Scientist: The surface this antibody Fv covers on its target, a bacterial HTH arsR-type domain-containing protein, combines strand tyrosines with acidic and polar residues on helices and loops. Numbering is sequential along each chain.

Target: MKDHDMLAVLKALSNETRLNILCWLREPEKLEPDLPEVIKQEFPGSVCVGSIQEKSGLAQSVISSYLASLLKSGLLESRRYGQYTYYRLNEKGIDAFLEQFAAKLKAKK

Starting Fv: VH: QVQLVQSGAEVKKPGASVKVSCKAFGYTFTTYSIHWVRQAPGQGLEWVGWIMPLLDATRYAQKFQGRVTMTRDTSISTAYMELSRLRSDDTAVYYCARPPGTSPYYLDSWGQGTMVTVSS VL: DIQMTQSPSSVSASVGDRVTIACQASQYIGSRLNWYQQRPGKAPQLLIYKATSLQSGVPSRFSGSGSGTDFTLTINSLQPEDFATYYCQQIKIYISTFGGGTKLEIK

Predicted structure:
């Protein structure tokens, strides 16, 4: 991960609600207990954008902007099924960021 | 042009079942949800349920759980609502409705309605 | 399920009057509240979506307000064609509920 990619992730995380979205998505069944079966099979661990909005209590445009930021930074994945968009954590992107960020801050001697 | 065309009026006896169809024209049927809404004579609108054809996913109002089944046939762009164990208070006009392309959270296209009369 | 309480159940008014109709949700629904107009013998027609947004072709004398649990439809300067029944509706992801309706009658 290049330094400017790491800065993009840090900028995406520099908002309490955007960080909370990631935490909520760690327990997706609490947000969407009735996920359609096709989605469970094809995109497991995901949540509809509407469920994220409901949890946040914020306007749809604000949540859409936040999700776009998290998606662009590589922290989320999305799939669209008709008119519904589903989001889940991008575990590989999160792990890559955490590994590289820790390495950058742990100065070598 | 988006158009939803419903099957004709039905007269049924208590205890029977009815299956209403809603054929879609002018759009890609599988990508839009279909809502079913009914209205008894002189009464308000009552949401019955929802189907997403692409997912074959359904949700029903609690009042209708166990009595309603919503299905679709994607080869003929048609949604169905079947209501079983009919009672006289199921007499109503049944509408299918579809949201616009911009959002699934409101209904801007409606079928013409299907009158279902349940009488002994 | 979310209950939608609409008031009043009917109102009598004259052409030119201002009318307000209230809708209350049993739970927080944010701005996912729609208003429909229904004339006798016709399917409902969308007036307002997302609590405040006017559907294309709807006259500007209609306006929606509110968020959370309490919502209002306002009709300024009533016209003869506005005498109809009005319904609020919430859609919570996949599930929806309508209010009981408000019949607007000519005085």
């Amino acid at each position: 991960m290049k330094d400017h990619d790491m800065l993009a992730v840090l900028k995406a995380l520099s908002n309490e609600t955007r960080l909370n979205i990631l935490c909520w998505l760690r327990e997706p069944e609490k947000l969407e207990p009735d996920l359609p079966e096709v989605i469970k099979q094809e995109f497991p661990g995901s949540v509809c954008v509407g469920s994220i909005q409901e949890k946040s209590g914020l306007a749809q445009s604000v949540i859409s902007s936040y999700l776009a930021s998290l998606l662009k930074s590589g922290l989320l994945e999305s799939r669209r099924y008709g008119q519904y968009t589903y989001y889940r954590l991008n575990e590989k992107g999160i792990d890559a960021f955490l590994e590289q960020f820790a390495a950058k801050l742990k100065a070598k001697k | 042009q988006v158009q939803l065309v419903q099957s004709g009026a039905e007269v049924k006896k208590p205890g029977a079942s009815v299956k209403v169809s809603c054929k879609a024209f002018g759009y890609t049927f599988t990508t839009y949800s279909i809502h079913w809404v009914r209205q008894a004579p002189g009464q308000g609108l009552e949401w019955v349920g929802w189907i997403m054809p692409l997912l074959d996913a359904t949700r029903y109002a609690q009042k209708f759980q166990g009595r309603v089944t919503m299905t679709r046939d994607t080869s003929i762009s048609t949604a169905y609502m079947e209501l079983s164990r009919l009672r006289s208070d199921d007499t109503a006009v049944y509408y299918c409705a579809r949201p616009p392309g911009t959002s699934p959270y409101y209904l801007d296209s409606w079928g013409q309605g299907t009158m279902v009369t349940v009488s002994s | 399920d979310i209950q939608m309480t609409q008031s009043p159940s009917s109102v009598s008014a004259s052409v030119g009057d201002r009318v307000t109709i209230a809708c209350q949700a049993s739970q927080y629904i944010g701005s996912r509240l729609n208003w429909y107009q229904q004339r006798p013998g016709k399917a409902p027609q969308l007036l307002i979506y997302k609590a405040t947004s006017l559907q294309s072709g709807v006259p500007s004398r209609f306006s929606g307000s509110g968020s959370g649990t309490d919502f209002t439809l306002t009709i300024n300067s009533l016209q003869p064609e506005d005498f109809a029944t009005y319904y609020c509706q919430q859609i919570k992801i996949y599930i929806s509920t309508f209010g009981g309706g408000t019949k607007l009658e000519i005085k």

Colleague: Every structure and binding change here is computed, with no confirmation by measurement. Binder residues carry VH or VL; the rest are the target's.

Scientist: VL Y94 in CDR-L3 hydrogen-bonds to E32 and Y86 and rests against Y84. Does VL Y94N make a better or worse binder?

Colleague: A far worse one, by prediction, with no reliable pose. Asparagine probably lacks the reach and ring surface to replace tyrosine.

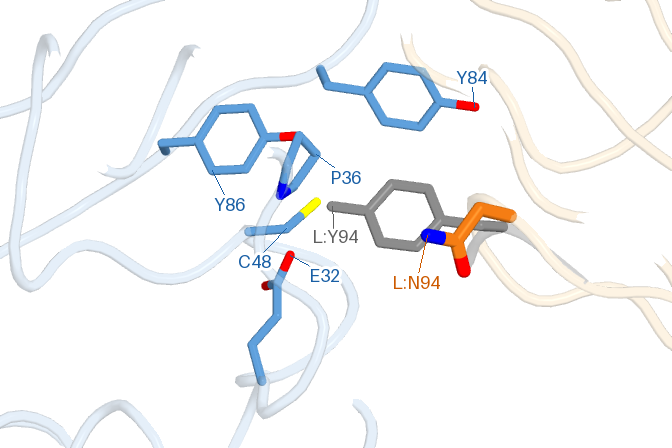
VL Y94N overlaid on the earlier pose near E32, Y84 and Y86, with the old side chain gray, the new orange and target residues blue. Only one of the repeated predictions is pictured each time, with dashes for its possible hydrogen bonds; the text goes by what most predictions agree on, which may be fewer bonds.

Scientist: VH L55 in CDR-H2 contacts P36, V38, I39 and Y81. I need something at least as good as the current lead. Does VH L55Y clear that bar?

Colleague: No, it is predicted to fall far short. Its placement is uncertain, but tyrosine may be too bulky for this hydrophobic patch.

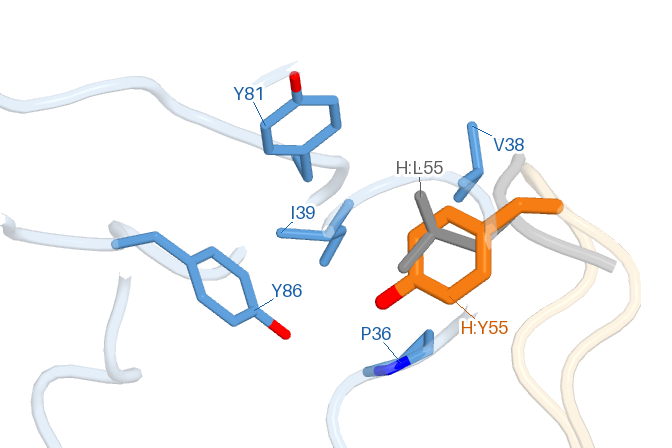
VH L55Y with P36, V38, I39 and Y81.

Scientist: VH P99 in CDR-H3 only grazes Q83. Is VH P99L worth it?

Colleague: Probably, yes. A gain is predicted, making this the current lead. Leucine lies against Y84 and forms a backbone hydrogen bond to it, perhaps because replacing proline frees the backbone. The pose shifts: VH S33 engages Y84, while VH L55 leaves P36 and I39.

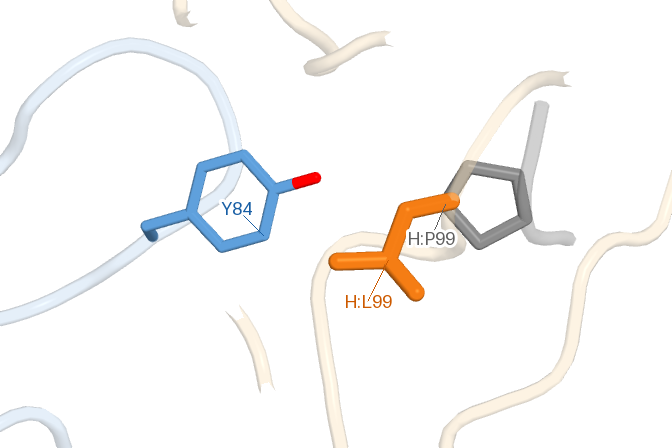
VH P99L beside Y84, with the old binder overlaid on the new pose.

Scientist: VH S103 in CDR-H3 brushes Q53 and Q60. Would VH S103Y bind better or worse than the current lead?

Colleague: Worse, the prediction says. The ring reaches G50, Q53 and E54, so the contacts don't explain the loss.

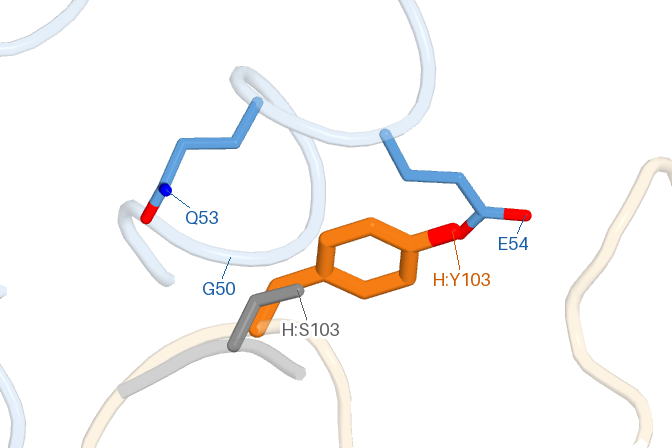
VH S103Y with G50, Q53 and E54.

Scientist: VH T31 in CDR-H1 touches G82 and shares a backbone hydrogen bond with Q83. Does VH T31N improve binding?

Colleague: Yes, as modelled, and it joins the current lead. Asparagine keeps that bond and loses G82, while VH S103 gains a hydrogen bond to Q60. The benefit may be indirect.

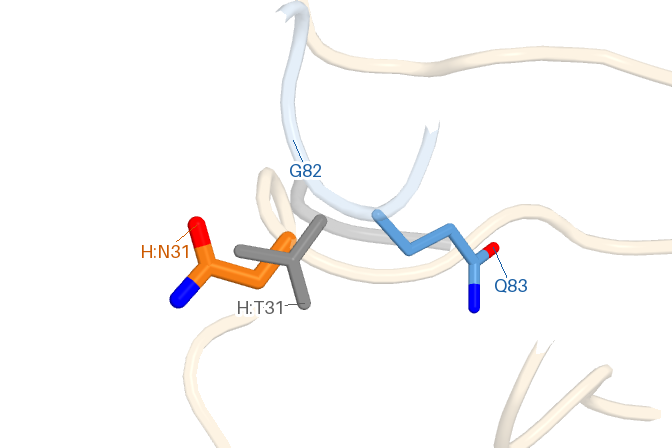
VH T31N with G82 and Q83.

Scientist: With VH S103 now bonded to Q60, is VH S103Y harmful or helpful?

Colleague: It is predicted to be harmful. Tyrosine trades Q60 for G50, Q53 and E54, and hydrogen bonds from VH S33 to Q83 and VH W50 to Y84 disappear. Accommodating the ring may disturb the neighbouring loops.

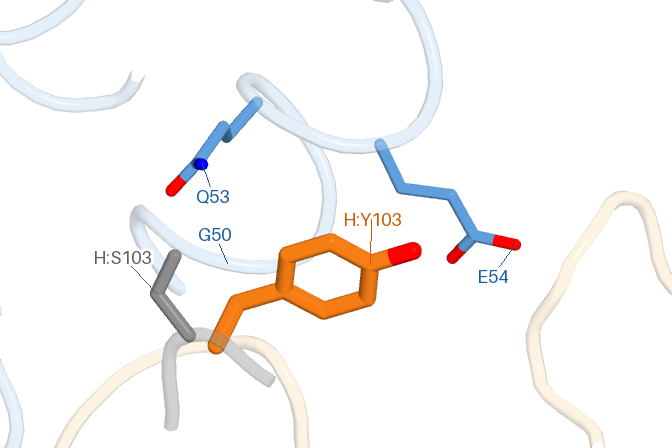
VH S103Y near G50, Q53 and E54, with the old binder overlaid on the new pose.

Scientist: VH Y32 in CDR-H1 skims Q83, while VH R59 in CDR-H2 touches P36 and forms a salt bridge with D34. Does VH Y32N/R59N give a better or worse binder?

Colleague: A worse one is expected. VH N32 still skims Q83, and VH N59 hardly reaches D34. Losing the charge pair is a plausible cause, though this candidate cannot separate the substitutions.

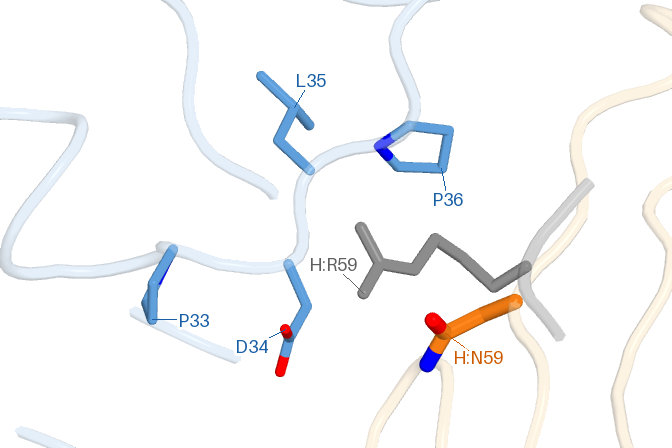
VH R59N with D34 and P36.

Scientist: VH S33 in CDR-H1 hydrogen-bonds to Q83 and Y84, and the VH L99 backbone bonds to Q83. Does VH S33I/L99V at least match the current lead?

Colleague: No, predicted binding falls far short, and no dependable pose emerges. Isoleucine removes a hydroxyl, and both replacements branch near the backbone, so either might fit poorly.

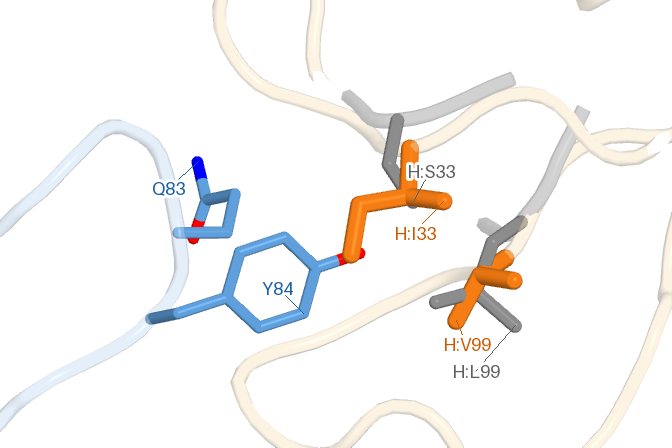
VH S33I/L99V with Q83 and Y84.

Scientist: In CDR-H3, VH P100 scarcely meets Q83, and VH S103 bonds to Q60. Is VH P100G/S103Y worth it?

Colleague: Probably, yes. Binding is predicted to rise, and both enter the current lead. Glycine stays marginal to Q83, while tyrosine lies against G50 and Q53 and hydrogen-bonds to E54. VH L99 and VH Y105 also pick up Y84. Since this tyrosine alone ranks worse, glycine's flexibility may let the loop seat it. Glycine alone is untested.

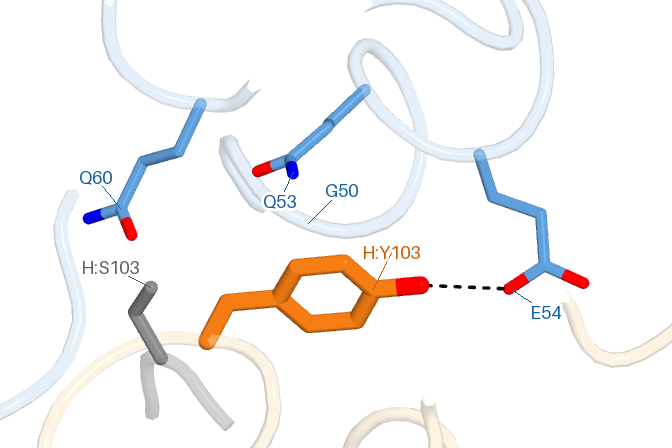
VH S103Y with G50, Q53, E54 and Q60.

Scientist: VH L99 now nestles against Q83 and Y84. Would VH L99Y bind better or worse?

Colleague: Worse than the current lead, as computed. The backbone bond to Q83 survives, but that packing goes, despite contacts gained elsewhere. Leucine probably fits the space better than a rigid ring.

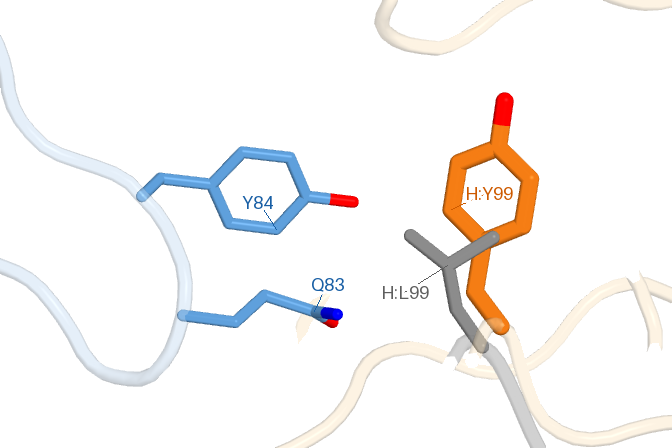
VH L99Y with Q83 and Y84.

Scientist: VH S33 still bonds to Q83 and Y84. Does VH S33Y improve binding?

Colleague: No, it makes predicted binding much worse, with no trustworthy pose. Together with the isoleucine candidate, this suggests there is room only for a small residue.

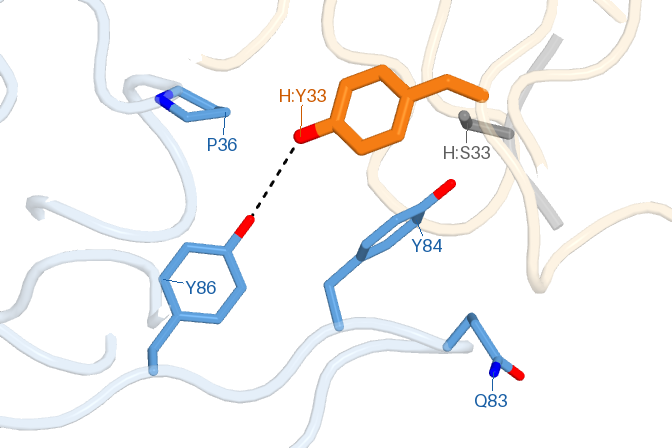
VH S33Y with P36, Q83, Y84 and Y86.

Scientist: VH T58 in CDR-H2 makes glancing contact with P36. Is VH T58L harmful or helpful?

Colleague: Neither; the prediction is roughly neutral, so threonine stays. Leucine hardly reaches P36 either, suggesting this side chain contributes little.

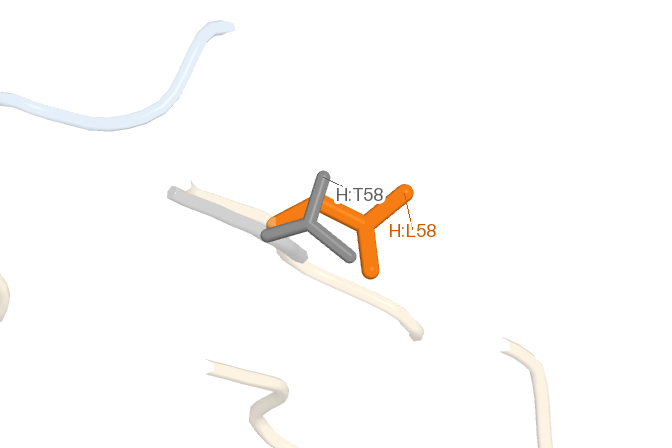
VH T58L, with no target residue close enough to draw.

Scientist: VH Y32 only skims Q83. Does VH Y32N alone make a better or worse binder?

Colleague: Neither; modelled binding stays comparable, and tyrosine is kept. Asparagine settles against Q83 without evident benefit. That points to VH R59N as the likelier problem in the earlier pair, although the lead has since changed.

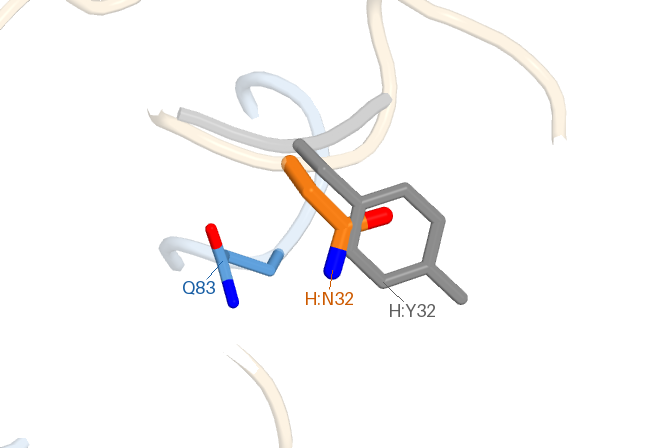
VH Y32N beside Q83.

Scientist: VH Y105 in CDR-H3 leans on Y84. Is VH Y105S at least as good as the current lead?

Colleague: No, it is expected to fall short. Serine makes no lasting target contact, and VH L99 loses Y84 too. The ring probably helps organize the packing there.

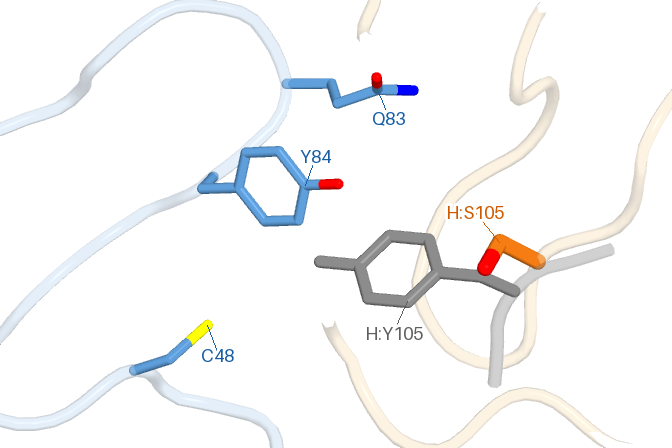
VH Y105S with C48, Q83 and Y84.

Scientist: VL Y28 in CDR-L1 just brushes E54. Is VL Y28H worth it?

Colleague: Not for binding; no change is expected, and the current lead stands. Histidine has no persistent contact, consistent with a peripheral position.

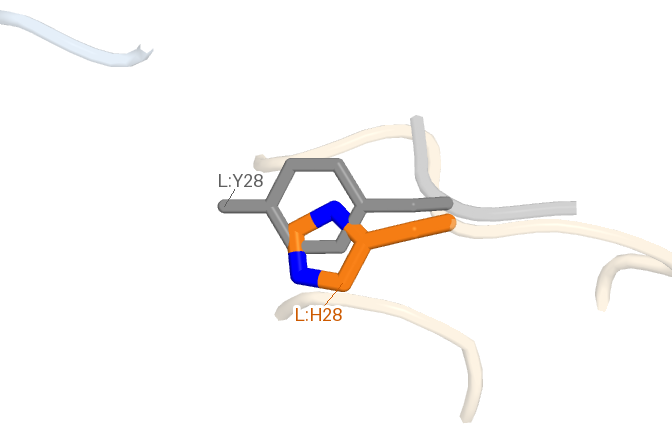
VL Y28H, with no target residue near enough to show.

Scientist: VL I93 in CDR-L3 sits against C48, G50 and Y84. Would VL I93S bind better or worse?

Colleague: Far worse, by prediction. Serine touches D34 instead, probably leaving bare the nonpolar surface that isoleucine covers.

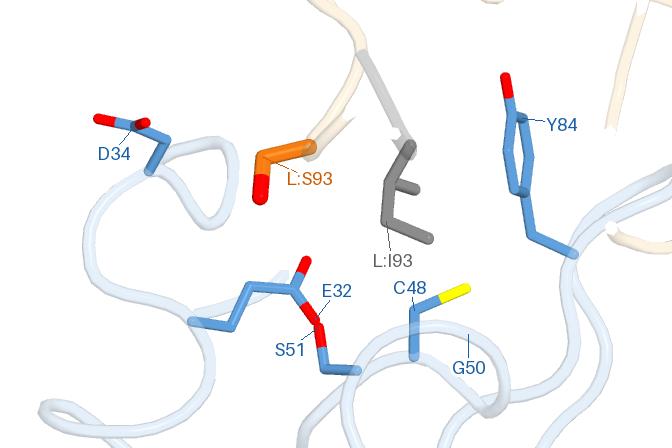
VL I93S with D34, C48, G50 and Y84.

Scientist: VL I93 covers that patch, while VL Y94 bonds to E32 and Y86 and touches D34 and P36. Does VL I93H/Y94W improve binding?

Colleague: No, computed binding is much worse, and the pose is unresolved. Histidine is more polar than isoleucine, and tryptophan is larger than tyrosine and lacks its hydroxyl. Either could be responsible.

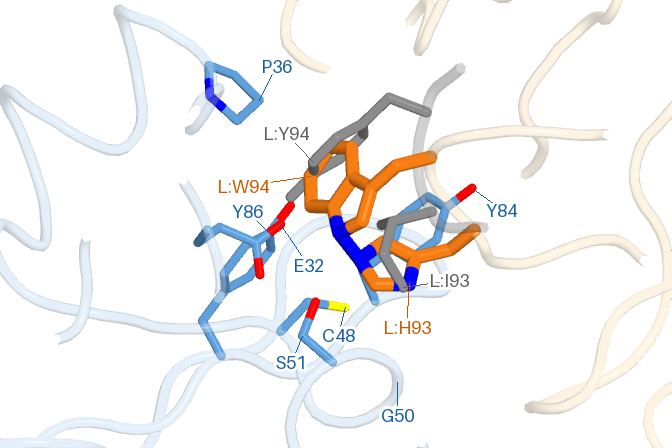
VL I93H/Y94W with E32, C48, G50, Y84 and Y86.

Scientist: Which candidate ranks best overall?

Colleague: The one carrying VH T31N/P99L/P100G/S103Y, with VL unchanged. It is predicted to bind far better than the start, with a confidently modelled interface.

Its sequence: VH: QVQLVQSGAEVKKPGASVKVSCKAFGYTFTNYSIHWVRQAPGQGLEWVGWIMPLLDATRYAQKFQGRVTMTRDTSISTAYMELSRLRSDDTAVYYCARLGGTYPYYLDSWGQGTMVTVSS VL: DIQMTQSPSSVSASVGDRVTIACQASQYIGSRLNWYQQRPGKAPQLLIYKATSLQSGVPSRFSGSGSGTDFTLTINSLQPEDFATYYCQQIKIYISTFGGGTKLEIK

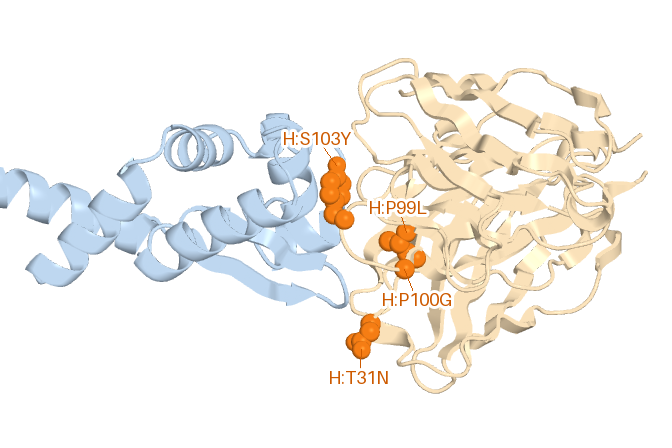
The whole final complex, with the target pale blue, the binder pale orange and side chains differing from the start as orange spheres.

Scientist: What does this target want from a binder?

Colleague: The predictions favor a close fit around Q83 and Y84: a small hydrogen-bonding residue at VH 33, leucine at VH 99, an aromatic ring at VH 105, and asparagine over threonine at VH 31. Nonpolar patches suit aliphatic side chains at VH 55 and VL 93. Acidic residues suit polar partners: VL Y94 for E32, probably VH R59 for D34, and VH Y103 for E54, though that tyrosine helps only alongside VH G100.

VH 32, VH 58 and VL 28 tolerate the single substitutions tried. The predictions argue against tyrosine at VH 33, VH 55 or VH 99, and against small polar replacements at VH 105, VL 93 or VL 94.